The patch of the target that this antibody covers is strongly polar. Charged and amide-bearing side chains line two helical stretches, and the loops between and beside them add glycine, proline and a few aromatic rings. The target is a cysteine methyltransferase from Armatimonadota, perhaps one domain of it. No binding has been measured for anything here: every structure and every effect is a computed prediction.

Target sequence: MGVKEDIFAVVRTIPRGMVLSYGQVAEMLPTGPMPARIVGQIMAQSPPDVPWQRVVARDGTLAIAKRSPAMAAQQRQLLESEGVTFDPAGRVNMDRHCWQTGGFVGGLFDDE

Starting antibody, heavy chain (HC) then light chain (LC): VH: EVQLVQSGPELKKPGASVKVSCKASGYIFTSFSMNWVRQAPGQGLEWMGWINTDTGKPTYADDFKGRFVFSLDTSVSTAYLQISSLKAEDTAVYYCERMGGPSNWGQGTLVTVSS VL: DIQVTQSPSSLSASVGDRVTITCITSTDAHYNLNWYQQKPGKVPKLLISGASNLEPGVPSRFSGSGSGTDFTLTISSLQPEDVATYYCLQLSYTTDTFGQGTKVEIK

The two are predicted to dock like this:
């Protein structure tokens, strides 16, 4: 119950080859926005079927790198397998791959 | 279902202009950027660039900086390719392709430039 | 200046043959390499994304491998409906680059 399941539900809606920022995920929650860092903390508990790789920092940084370089490398490989591109500093090209939350209403409201 | 429907074939004289349209349906247009790809008769695919459909910002491959202009009309979910000062070597099929999610291509628009 | 070189430019093989097409990139693509199929008179179709990920509906005889600068598309048992030109595409930060294509024919 609650915010954890809501976060995973939002993340499951992100199309292959697209990303959202932690702040964007937070803004899409039914209970209203919350701090992006809380989303990041909950994402660390993602079950295997949640496409956790599709959530990045607002600037395209793979924030997990500060805690686990191995997990950041895995995230990058998963994103590249989906066609997501990176700059030389290892940031996602957000202009190409950021999924606009204003353009996606259906994930949380498909049943309405 | 996702569809990209392009405008019909164009026959032009050198020096003229052409505007190819690519109308999207079945998804939220501004959520996915749009690629443009060219294929001259009997030749391979050439990536021309892409446009961010939310911001309207285009990015062009080096060979397509100049006479080629990408634009949008988001009110009708349509991307445009305009080619000015047409040359015979611009004769090609021009494709739009949605970036991200499942790949989807327009049917192509043949532009023929002939005296 | 990114260059993407496919080999061979064309090939002719028999039904049931194993076909291998290679793609060499001038810059490190990591896994940002797609493979497309274009049958005669048709629009291109994405077969493989991210070097090795088979797209839905694509027959399992197609596979992709490689990373960095060396990539391979394999058709394990060539079928008549596989007659097409195959293209690799390197996706980089702001630009994408097609290989020149490989035309596959049946003997």
């Amino acid at each position: 119950m609650g915010v954890k399941e809501d976060i995973f539900a939002v993340v499951r809606t992100i199309p292959r080859g697209m990303v959202l920022s932690y702040g964007q995920v937070a803004e899409m929650l039914p209970t209203g926005p919350m701090p992006a860092r809380i989303v990041g903390q909950i994402m660390a508990q993602s079950p295997p079927d949640v496409p956790w790789q599709r959530v990045v920092a607002r600037d395209g940084t793979l924030a997990i790198a500060k805690r686990s370089p191995a997990m950041a490398a895995q995230q990058r490989q998963l994103l590249e397998s989906e066609g997501v591109t990176f700059d030389p500093a290892g940031r996602v090209n957000m202009d190409r791959h950021c999924w606009q939350t204003g353009g996606f209403v259906g994930g949380l409201f498909d049943d309405e | 279902e996702v569809q990209l429907v392009q405008s019909g074939p164009e026959l032009k004289k050198p020096g003229a202009s052409v505007k190819v349209s690519c109308k999207a349906s079945g998804y939220i247009f501004t959520s996915f950027s749009m690629n443009w790809v060219r294929q001259a008769p009997g030749q391979g695919l050439e990536w021309m660039g892409w446009i961010n459909t939310d911001t309207g910002k285009p990015t062009y491959a080096d060979d397509f900086k100049g006479r080629f202009v990408f634009s949008l009309d988001t009110s009708v979910s349509t991307a445009y390719l305009q080619i000015s000062s047409l040359k015979a070597e611009d004769t090609a099929v021009y494709y739009c392709e949605r970036m991200g999610g499942p790949s989807n291509w327009g049917q192509g628009t043949l532009v023929t430039v002939s005296s | 200046d990114i260059q993407v070189t496919q080999s061979p430019s064309s090939l002719s093989a028999s039904v049931g043959d194993r076909v291998t097409i290679t793609c060499i990139t001038s810059t490190d693509a990591h896994y940002n390499l797609n493979w497309y199929q274009q049958k005669p008179g048709k629009v291109p179709k994405l077969l493989i994304s991210g070097a090795s990920n088979l797209e839905p509906g694509v027959p399992s005889r197609f596979s992709g491998s490689g990373s960095g600068t060396d990539f391979t598309l394999t058709i394990s048992s060539l079928q008549p409906e596989d007659v097409a030109t195959y293209y690799c595409l390197q996706l980089s930060y702001t630009t994408d680059t097609f290989g020149q294509g490989t035309k596959v024919e049946i003997k």

Antibody residues are counted straight along each chain. On the target, R76, Q77, E80, S81, D95 and R96 sit in helices, while R16, G83 to D87, N93, W99 and Q100 sit in loops. At the start, LC CDR1 lies over R76 and E80, LC CDR3 reaches G83, F86, N93 and R96, and the heavy chain covers R16, D95, R96 and Q100. Each variant changes the working design, the best so far; its mutations are kept only if the prediction improves.

## HC D54->N

D54, in HC CDR2, packs against target Q100. The mutation swaps a negative charge for a neutral amide of nearly the same size. Does the charge matter here?

Prediction: the variant is expected to be a stronger binder, and N54 enters the working design. N54 still packs against Q100, so the listed contacts don't explain the gain.

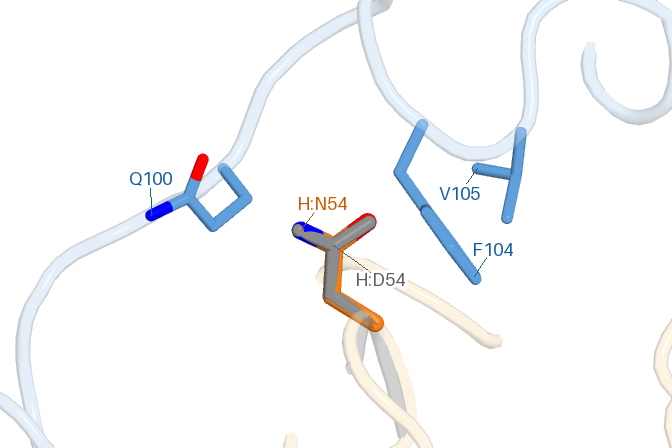
HC D54->N beside target Q100, F104 and V105, with the old side chain gray, the new one orange and the target's residues blue. The close-ups each come from a single predicted structure, whose polar contacts are dashed; a bond that most other predictions lack is treated as absent in the text.

## LC H30->R

H30, in LC CDR1, packs on target R76 and E80 and hydrogen-bonds to R76. Arginine would bring a full positive charge between a basic residue and an acidic one. Which neighbour counts for more?

Prediction: the mutation is expected to help, and R30 is carried forward. It forms a salt bridge with E80 while still packing on both residues. That attraction probably outweighs the like charge of R76 and the loss of a backbone hydrogen bond from LC Y31 to E80.

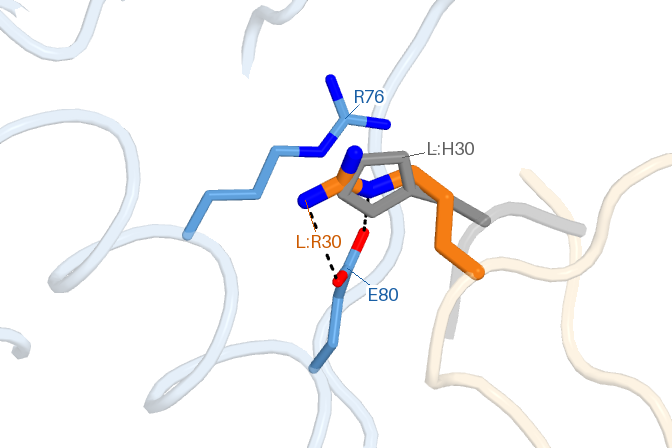
LC H30->R with target R76 and E80.

## HC M99->T

M99, in HC CDR3, lays its long, flexible side chain against target R96. Threonine is shorter and more polar. How much does that packing contribute?

Prediction: computed binding stays about level, so M99 remains. T99 makes only slight contact with M18, R96 and H97, and LC S92 loses its backbone hydrogen bond to R96. HC N35 gains a hydrogen bond to R96, which may compensate.

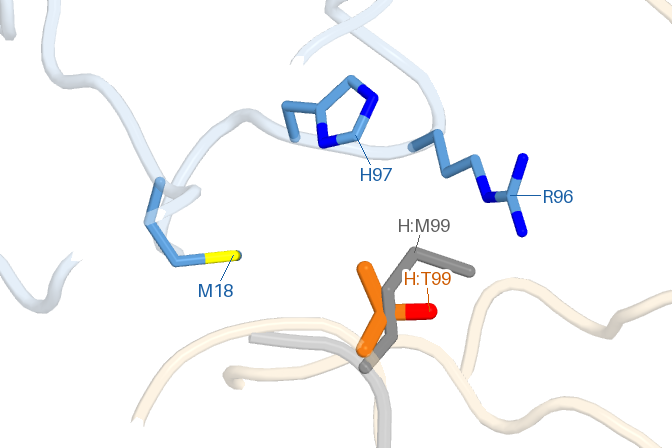
HC M99->T with target M18, R96 and H97.

## HC S33->Y

S33, in HC CDR1, only grazes target R96. Tyrosine offers a large ring and a hydroxyl. Can a bigger side chain use this spot?

Prediction: the variant is inferior by the score, and S33 stays. Y33 does pack on R96 and hydrogen-bond to it, but HC M99 loses its own packing there. The likely reason is size: the ring seems to displace a neighbour rather than add to it.

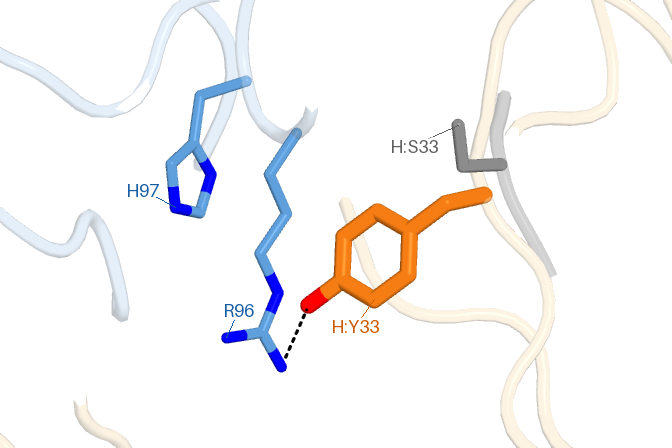
HC S33->Y with target R96 and H97.

## LC Y93->P

Y93, in LC CDR3, packs on target F86, D87 and N93, and its backbone hydrogen-bonds to N93. What happens when proline removes the ring?

Prediction: the modelled interaction gets weaker, and Y93 is retained. P93 keeps the backbone bond to N93 but packs only on T85 and F86. HC F32 also loses M18, and the side chains of HC N52 and N54 trade or lose partners. The smaller, non-aromatic side chain probably covers too little of the loop.

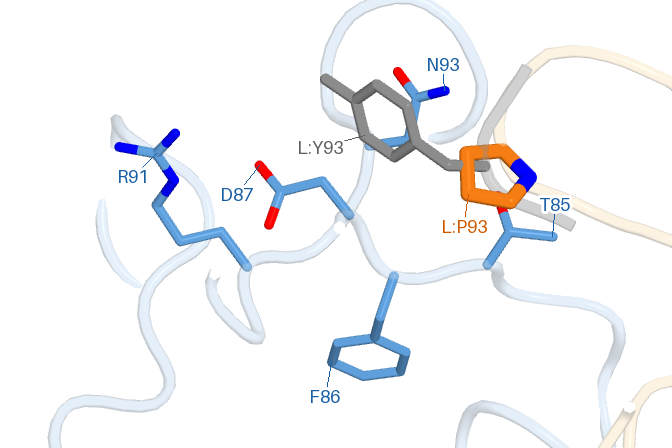
LC Y93->P with target T85, F86, D87, R91 and N93.

## HC G100->R, LC R30->K and LC Y93->F

Three mutations arrive together. HC G100, in CDR3, lightly touches target R16 and M18; LC R30 bridges to E80; LC Y93 packs on F86, D87 and N93. The changes add a large basic side chain, exchange one basic residue for another, and strip a hydroxyl from a ring. What is the net effect?

Prediction: the combination is expected to hurt badly, and none of it is kept. R100 packs on P15, but neighbouring HC G101 loses its backbone bond to R16. K30 packs as before without the salt bridge, while F93 keeps its packing and gains a backbone bond to T85. Positive R100 near R16 may be unfavourable, though the three effects cannot be separated.

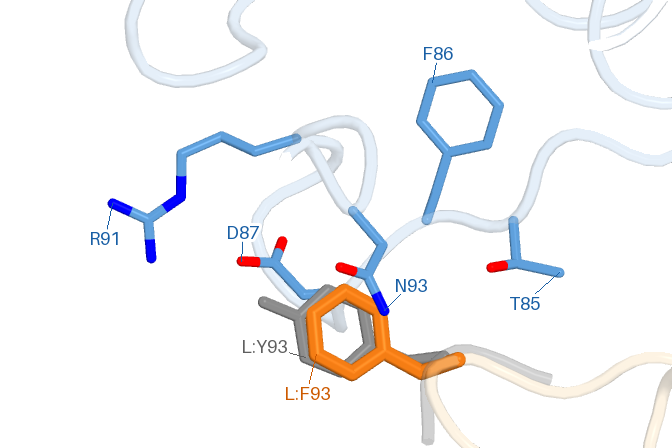
LC Y93->F with target T85, F86, D87, R91 and N93.

## LC S49->A and LC D96->L

S49, a framework residue, hydrogen-bonds through its side chain to target R16 and the backbone of S81. D96, in CDR3, forms a salt bridge with R96. Both polar groups give way to hydrocarbon. Can greasy contact take their place?

Prediction: computed binding goes down sharply, so S49 and D96 return. A49 scarcely meets R16 or S81, and L96 packs on R96 without pairing its charge. HC K57 also loses its salt bridge with D95. Losing the charge at LC 96 is a plausible cause, but this pair doesn't isolate it.

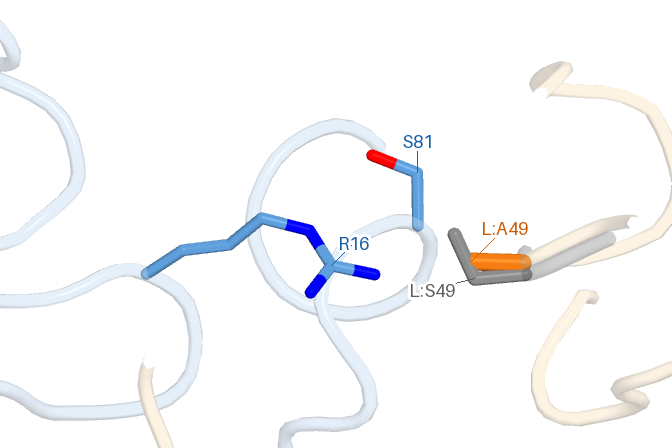
LC S49->A with target R16 and S81.

## HC N52->D

N52, in HC CDR2, hydrogen-bonds through its side chain to both the backbone and the side chain of target D95. Aspartate has almost the same shape but is negatively charged. Is shape enough?

Prediction: the variant is expected to be a much weaker binder, and N52 stays. D52 makes only faint contact with D95 and Q100, and HC K57 loses its salt bridge with D95. Repulsion between two negative charges is the likely reason.

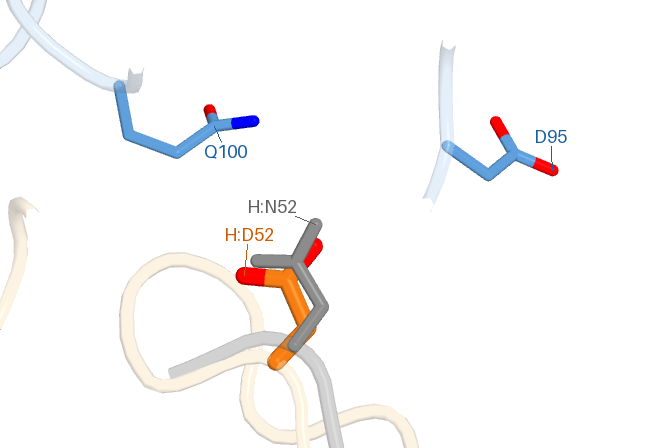
HC N52->D with target D95 and Q100.

## LC Y93->I

Y93 returns to the test, still packing on target F86, D87 and N93 with a backbone bond to N93. Isoleucine is greasy and branched, but has no ring. Will it serve?

Prediction: the mutation is expected to hurt, and Y93 stays. I93 touches the same three residues and keeps the backbone bond, so the contact list alone doesn't account for the drop. The missing aromatic ring may.

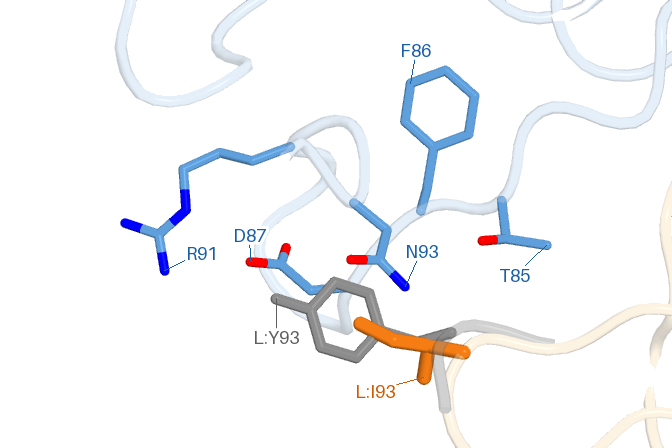
LC Y93->I with target T85, F86, D87, R91 and N93.

## LC Y93->M

Methionine is longer and more flexible than isoleucine. Can it reach what tyrosine reaches on F86, D87 and N93?

Prediction: this variant, too, is inferior by the score and is set aside. M93 packs on D87 and N93 and keeps the backbone bond, but leaves F86. Again, the lost ring is a reasonable suspect.

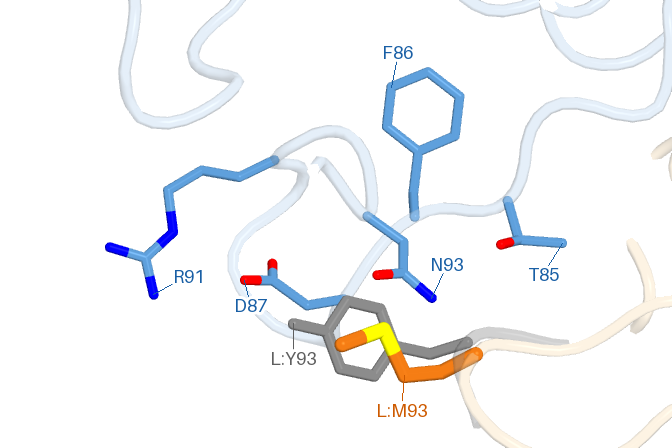
LC Y93->M with target T85, F86, D87, R91 and N93.

## HC M99->Q, HC P102->E and LC R30->H

HC M99 packs on target R96, HC P102 has no steady target contact, and LC R30 packs on R76 and E80 with a salt bridge to E80. Here the first becomes an amide, the second an acid, and the third goes back to histidine. Where does the balance fall?

Prediction: the modelled interaction is essentially unchanged, so the working design stands. Q99 packs on R96 and hydrogen-bonds to it, E102 touches nothing steadily, and H30 packs without the salt bridge. The new bond at R96 may offset the loss at E80, but the mix leaves that open.

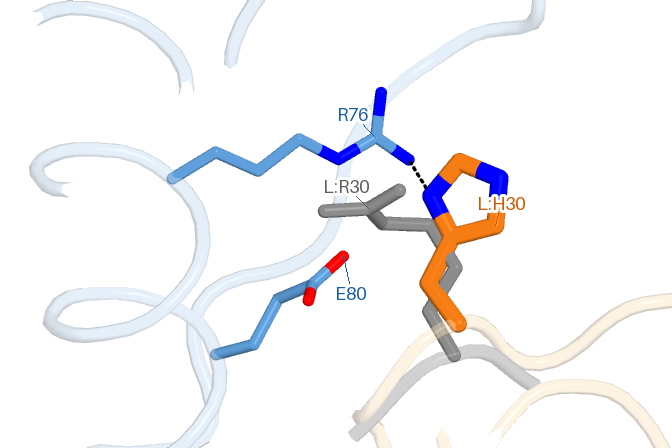
LC R30->H with target R76 and E80.

## LC N32->W

N32, in LC CDR1, packs on target E80, and its side chain hydrogen-bonds to the backbone of E80 and V84. Tryptophan is far bulkier. Is there space for it?

Prediction: computed binding falls steeply, and N32 is kept. The model cannot settle on a placement for W32, so no new contacts can be trusted. The side chain is probably too large, and it also lacks the amide.

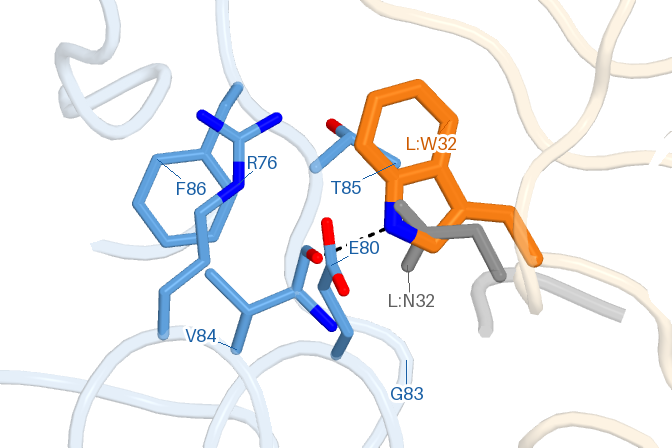
LC N32->W with target R76, E80, G83, V84, T85 and F86.

## HC F32->M

F32, in HC CDR1, packs on target P15 and M18. Methionine is also greasy, but flexible and without a ring. Does this spot need the aromatic?

Prediction: the score barely moves, and F32 stays. M32 still packs on P15 but leaves M18, while HC S31 exchanges a side-chain bond to the backbone of Q100 for a backbone one. Greasy contact seems to be enough here.

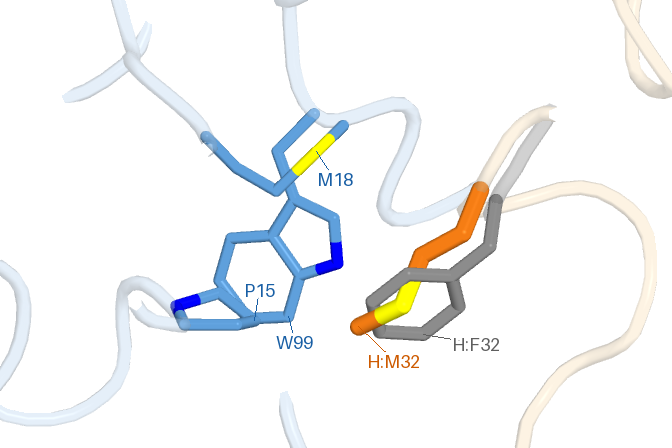
HC F32->M with target P15, M18 and W99.

## LC E55->D and LC S92->P

E55, in LC CDR2, forms a salt bridge with target R16. S92, in CDR3, hydrogen-bonds through its backbone to R96. One mutation shortens an acid; the other puts proline into a contact loop. Do the contacts survive?

Prediction: the pair is expected to hurt greatly, and both mutations are dropped. D55 has no steady contact, perhaps because it is too short to reach R16, and P92 only skims T85 and R96. Bonds from HC N52, HC N54 and LC N32 go as well, so the blame can't be divided.

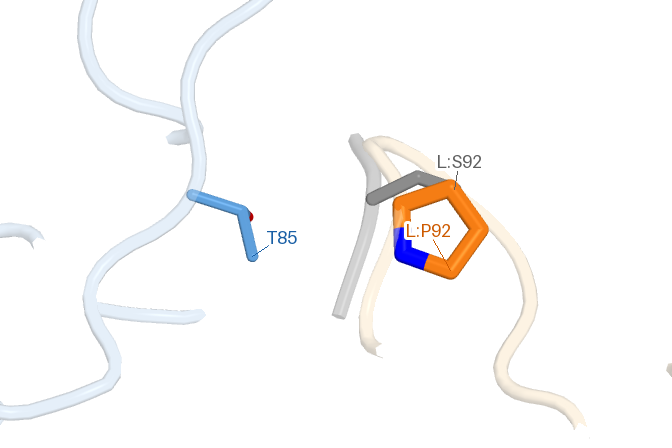
LC S92->P with target T85.

## HC N52->D, LC R30->N and LC D96->I

HC N52 bonds to target D95, LC R30 bridges to E80, and LC D96 bridges to R96. This variant adds one negative charge and removes two charged partners. How does the interface respond?

Prediction: the variant is expected to bind far more weakly, and the working design is unchanged. None of the three new residues is placed with confidence, so their contacts can't be read. Mismatched charge is a likely theme, but no single mutation can be blamed.

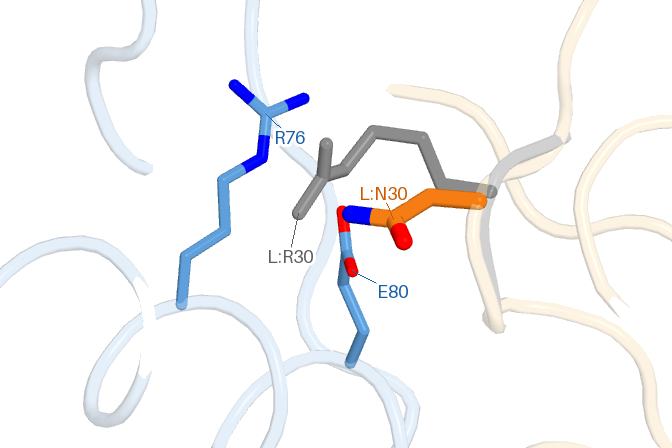
LC R30->N laid onto the earlier design's pose, with target R76 and E80.

## HC P102->E and LC T94->D

Neither HC P102 nor LC T94, both in CDR3 loops, has a steady target contact. Both become acidic. Can residues at the margin matter?

Prediction: the variant is superior by the score, and E102 and D94 join the working design. D94 hydrogen-bonds to N93, and the backbones of LC S92 and Y93 gain bonds to T85 and R96. E102 still touches nothing steadily. The new polar contacts may explain the gain, though the mutations are not tested apart.

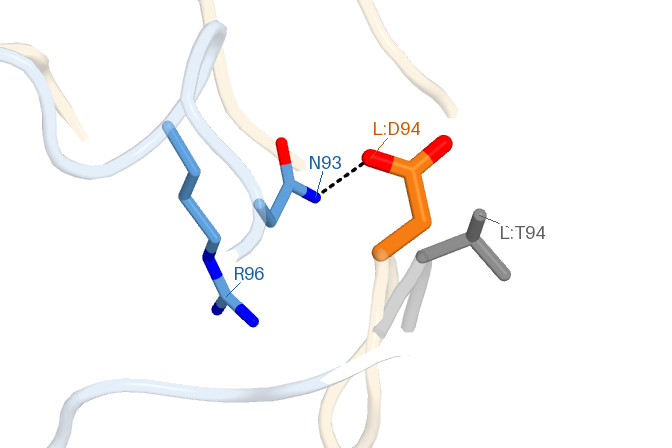
LC T94->D with target N93 and R96.

## HC S33->N, LC S49->F and LC G50->K

HC S33 only grazes target R96. LC S49 hydrogen-bonds to R16 and the backbone of S81, and LC G50 brushes E80 and S81. The changes bring an amide, a large ring and a positive charge. Is the exchange worthwhile?

Prediction: computed binding goes up, and all three mutations are kept. N33 hydrogen-bonds through its side chain to the backbone of D95 and R96 and to Q100. HC T30 and S31 gain backbone bonds to Q100, and HC F32 packs on W99. F49 and K50 settle on nothing steadily. The compact amide at HC 33 is the likeliest contributor, but the trio is not separated.

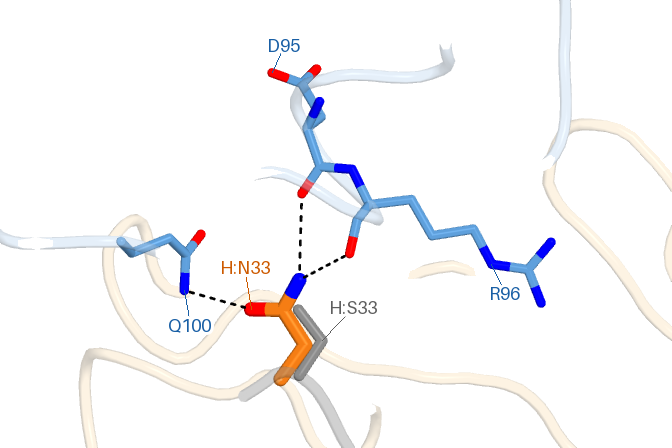
HC S33->N with target D95, R96 and Q100.

## LC L91->F

L91, in LC CDR3, packs on target G83. Phenylalanine is larger and aromatic. Does more surface help?

Prediction: the mutation is expected to hurt severely, and L91 stays. F91 has no reliable placement in the model. A tight fit beside G83 would explain this.

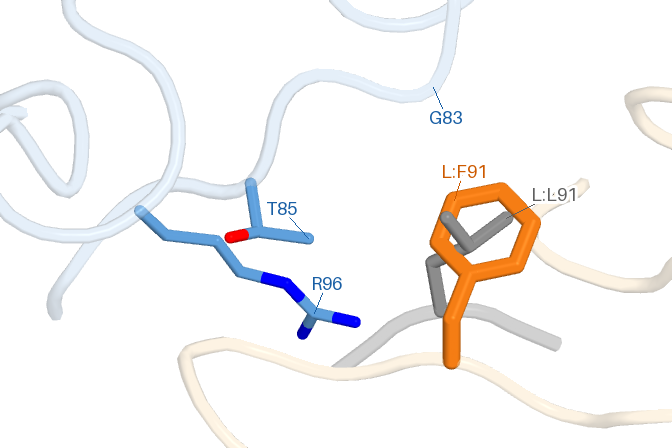
LC L91->F with target G83, T85 and R96.

## What this target wants

The best design overall carries HC S33->N, D54->N and P102->E with LC H30->R, S49->F, G50->K and T94->D, and is predicted to be far better than the start: VH: EVQLVQSGPELKKPGASVKVSCKASGYIFTSFNMNWVRQAPGQGLEWMGWINTNTGKPTYADDFKGRFVFSLDTSVSTAYLQISSLKAEDTAVYYCERMGGESNWGQGTLVTVSS VL: DIQVTQSPSSLSASVGDRVTITCITSTDARYNLNWYQQKPGKVPKLLIFKASNLEPGVPSRFSGSGSGTDFTLTISSLQPEDVATYYCLQLSYDTDTFGQGTKVEIK

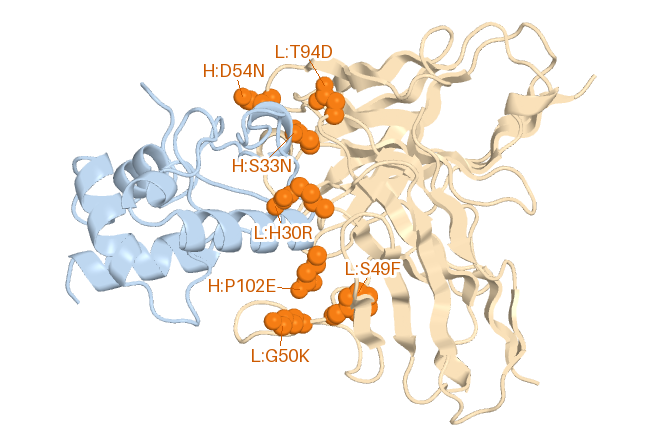
The whole final complex, target pale blue and binder pale orange, with the side chains that differ from the start as orange spheres.

The predictions favor a binder that answers this polar surface with matched charges and compact amides. At HC 52, asparagine suits D95; aspartate does badly alone and again in a combination. At HC 33, a small amide looks better than a bulky ring, although asparagine was tried only in company. HC 54 favors asparagine over aspartate.

On the light chain, arginine at 30 is favored over histidine for pairing with E80, though a mixed variant with histidine scores level. An acid at 96 facing R96 seems worth keeping, since both greasy replacements fall far behind, each alongside other changes. Position 93 wants tyrosine: proline, isoleucine and methionine all do worse alone, and phenylalanine fails only within a group. Asparagine at 32 and leucine at 91 should not be enlarged to big aromatics.

HC 32 and HC 99 are more forgiving: methionine serves about as well as phenylalanine at the first, and threonine about as well as methionine at the second. The things to avoid are negative charge against D95, oversized side chains in close-fitting spots, and, more tentatively, proline at LC 92 or a shortened acid at LC 55.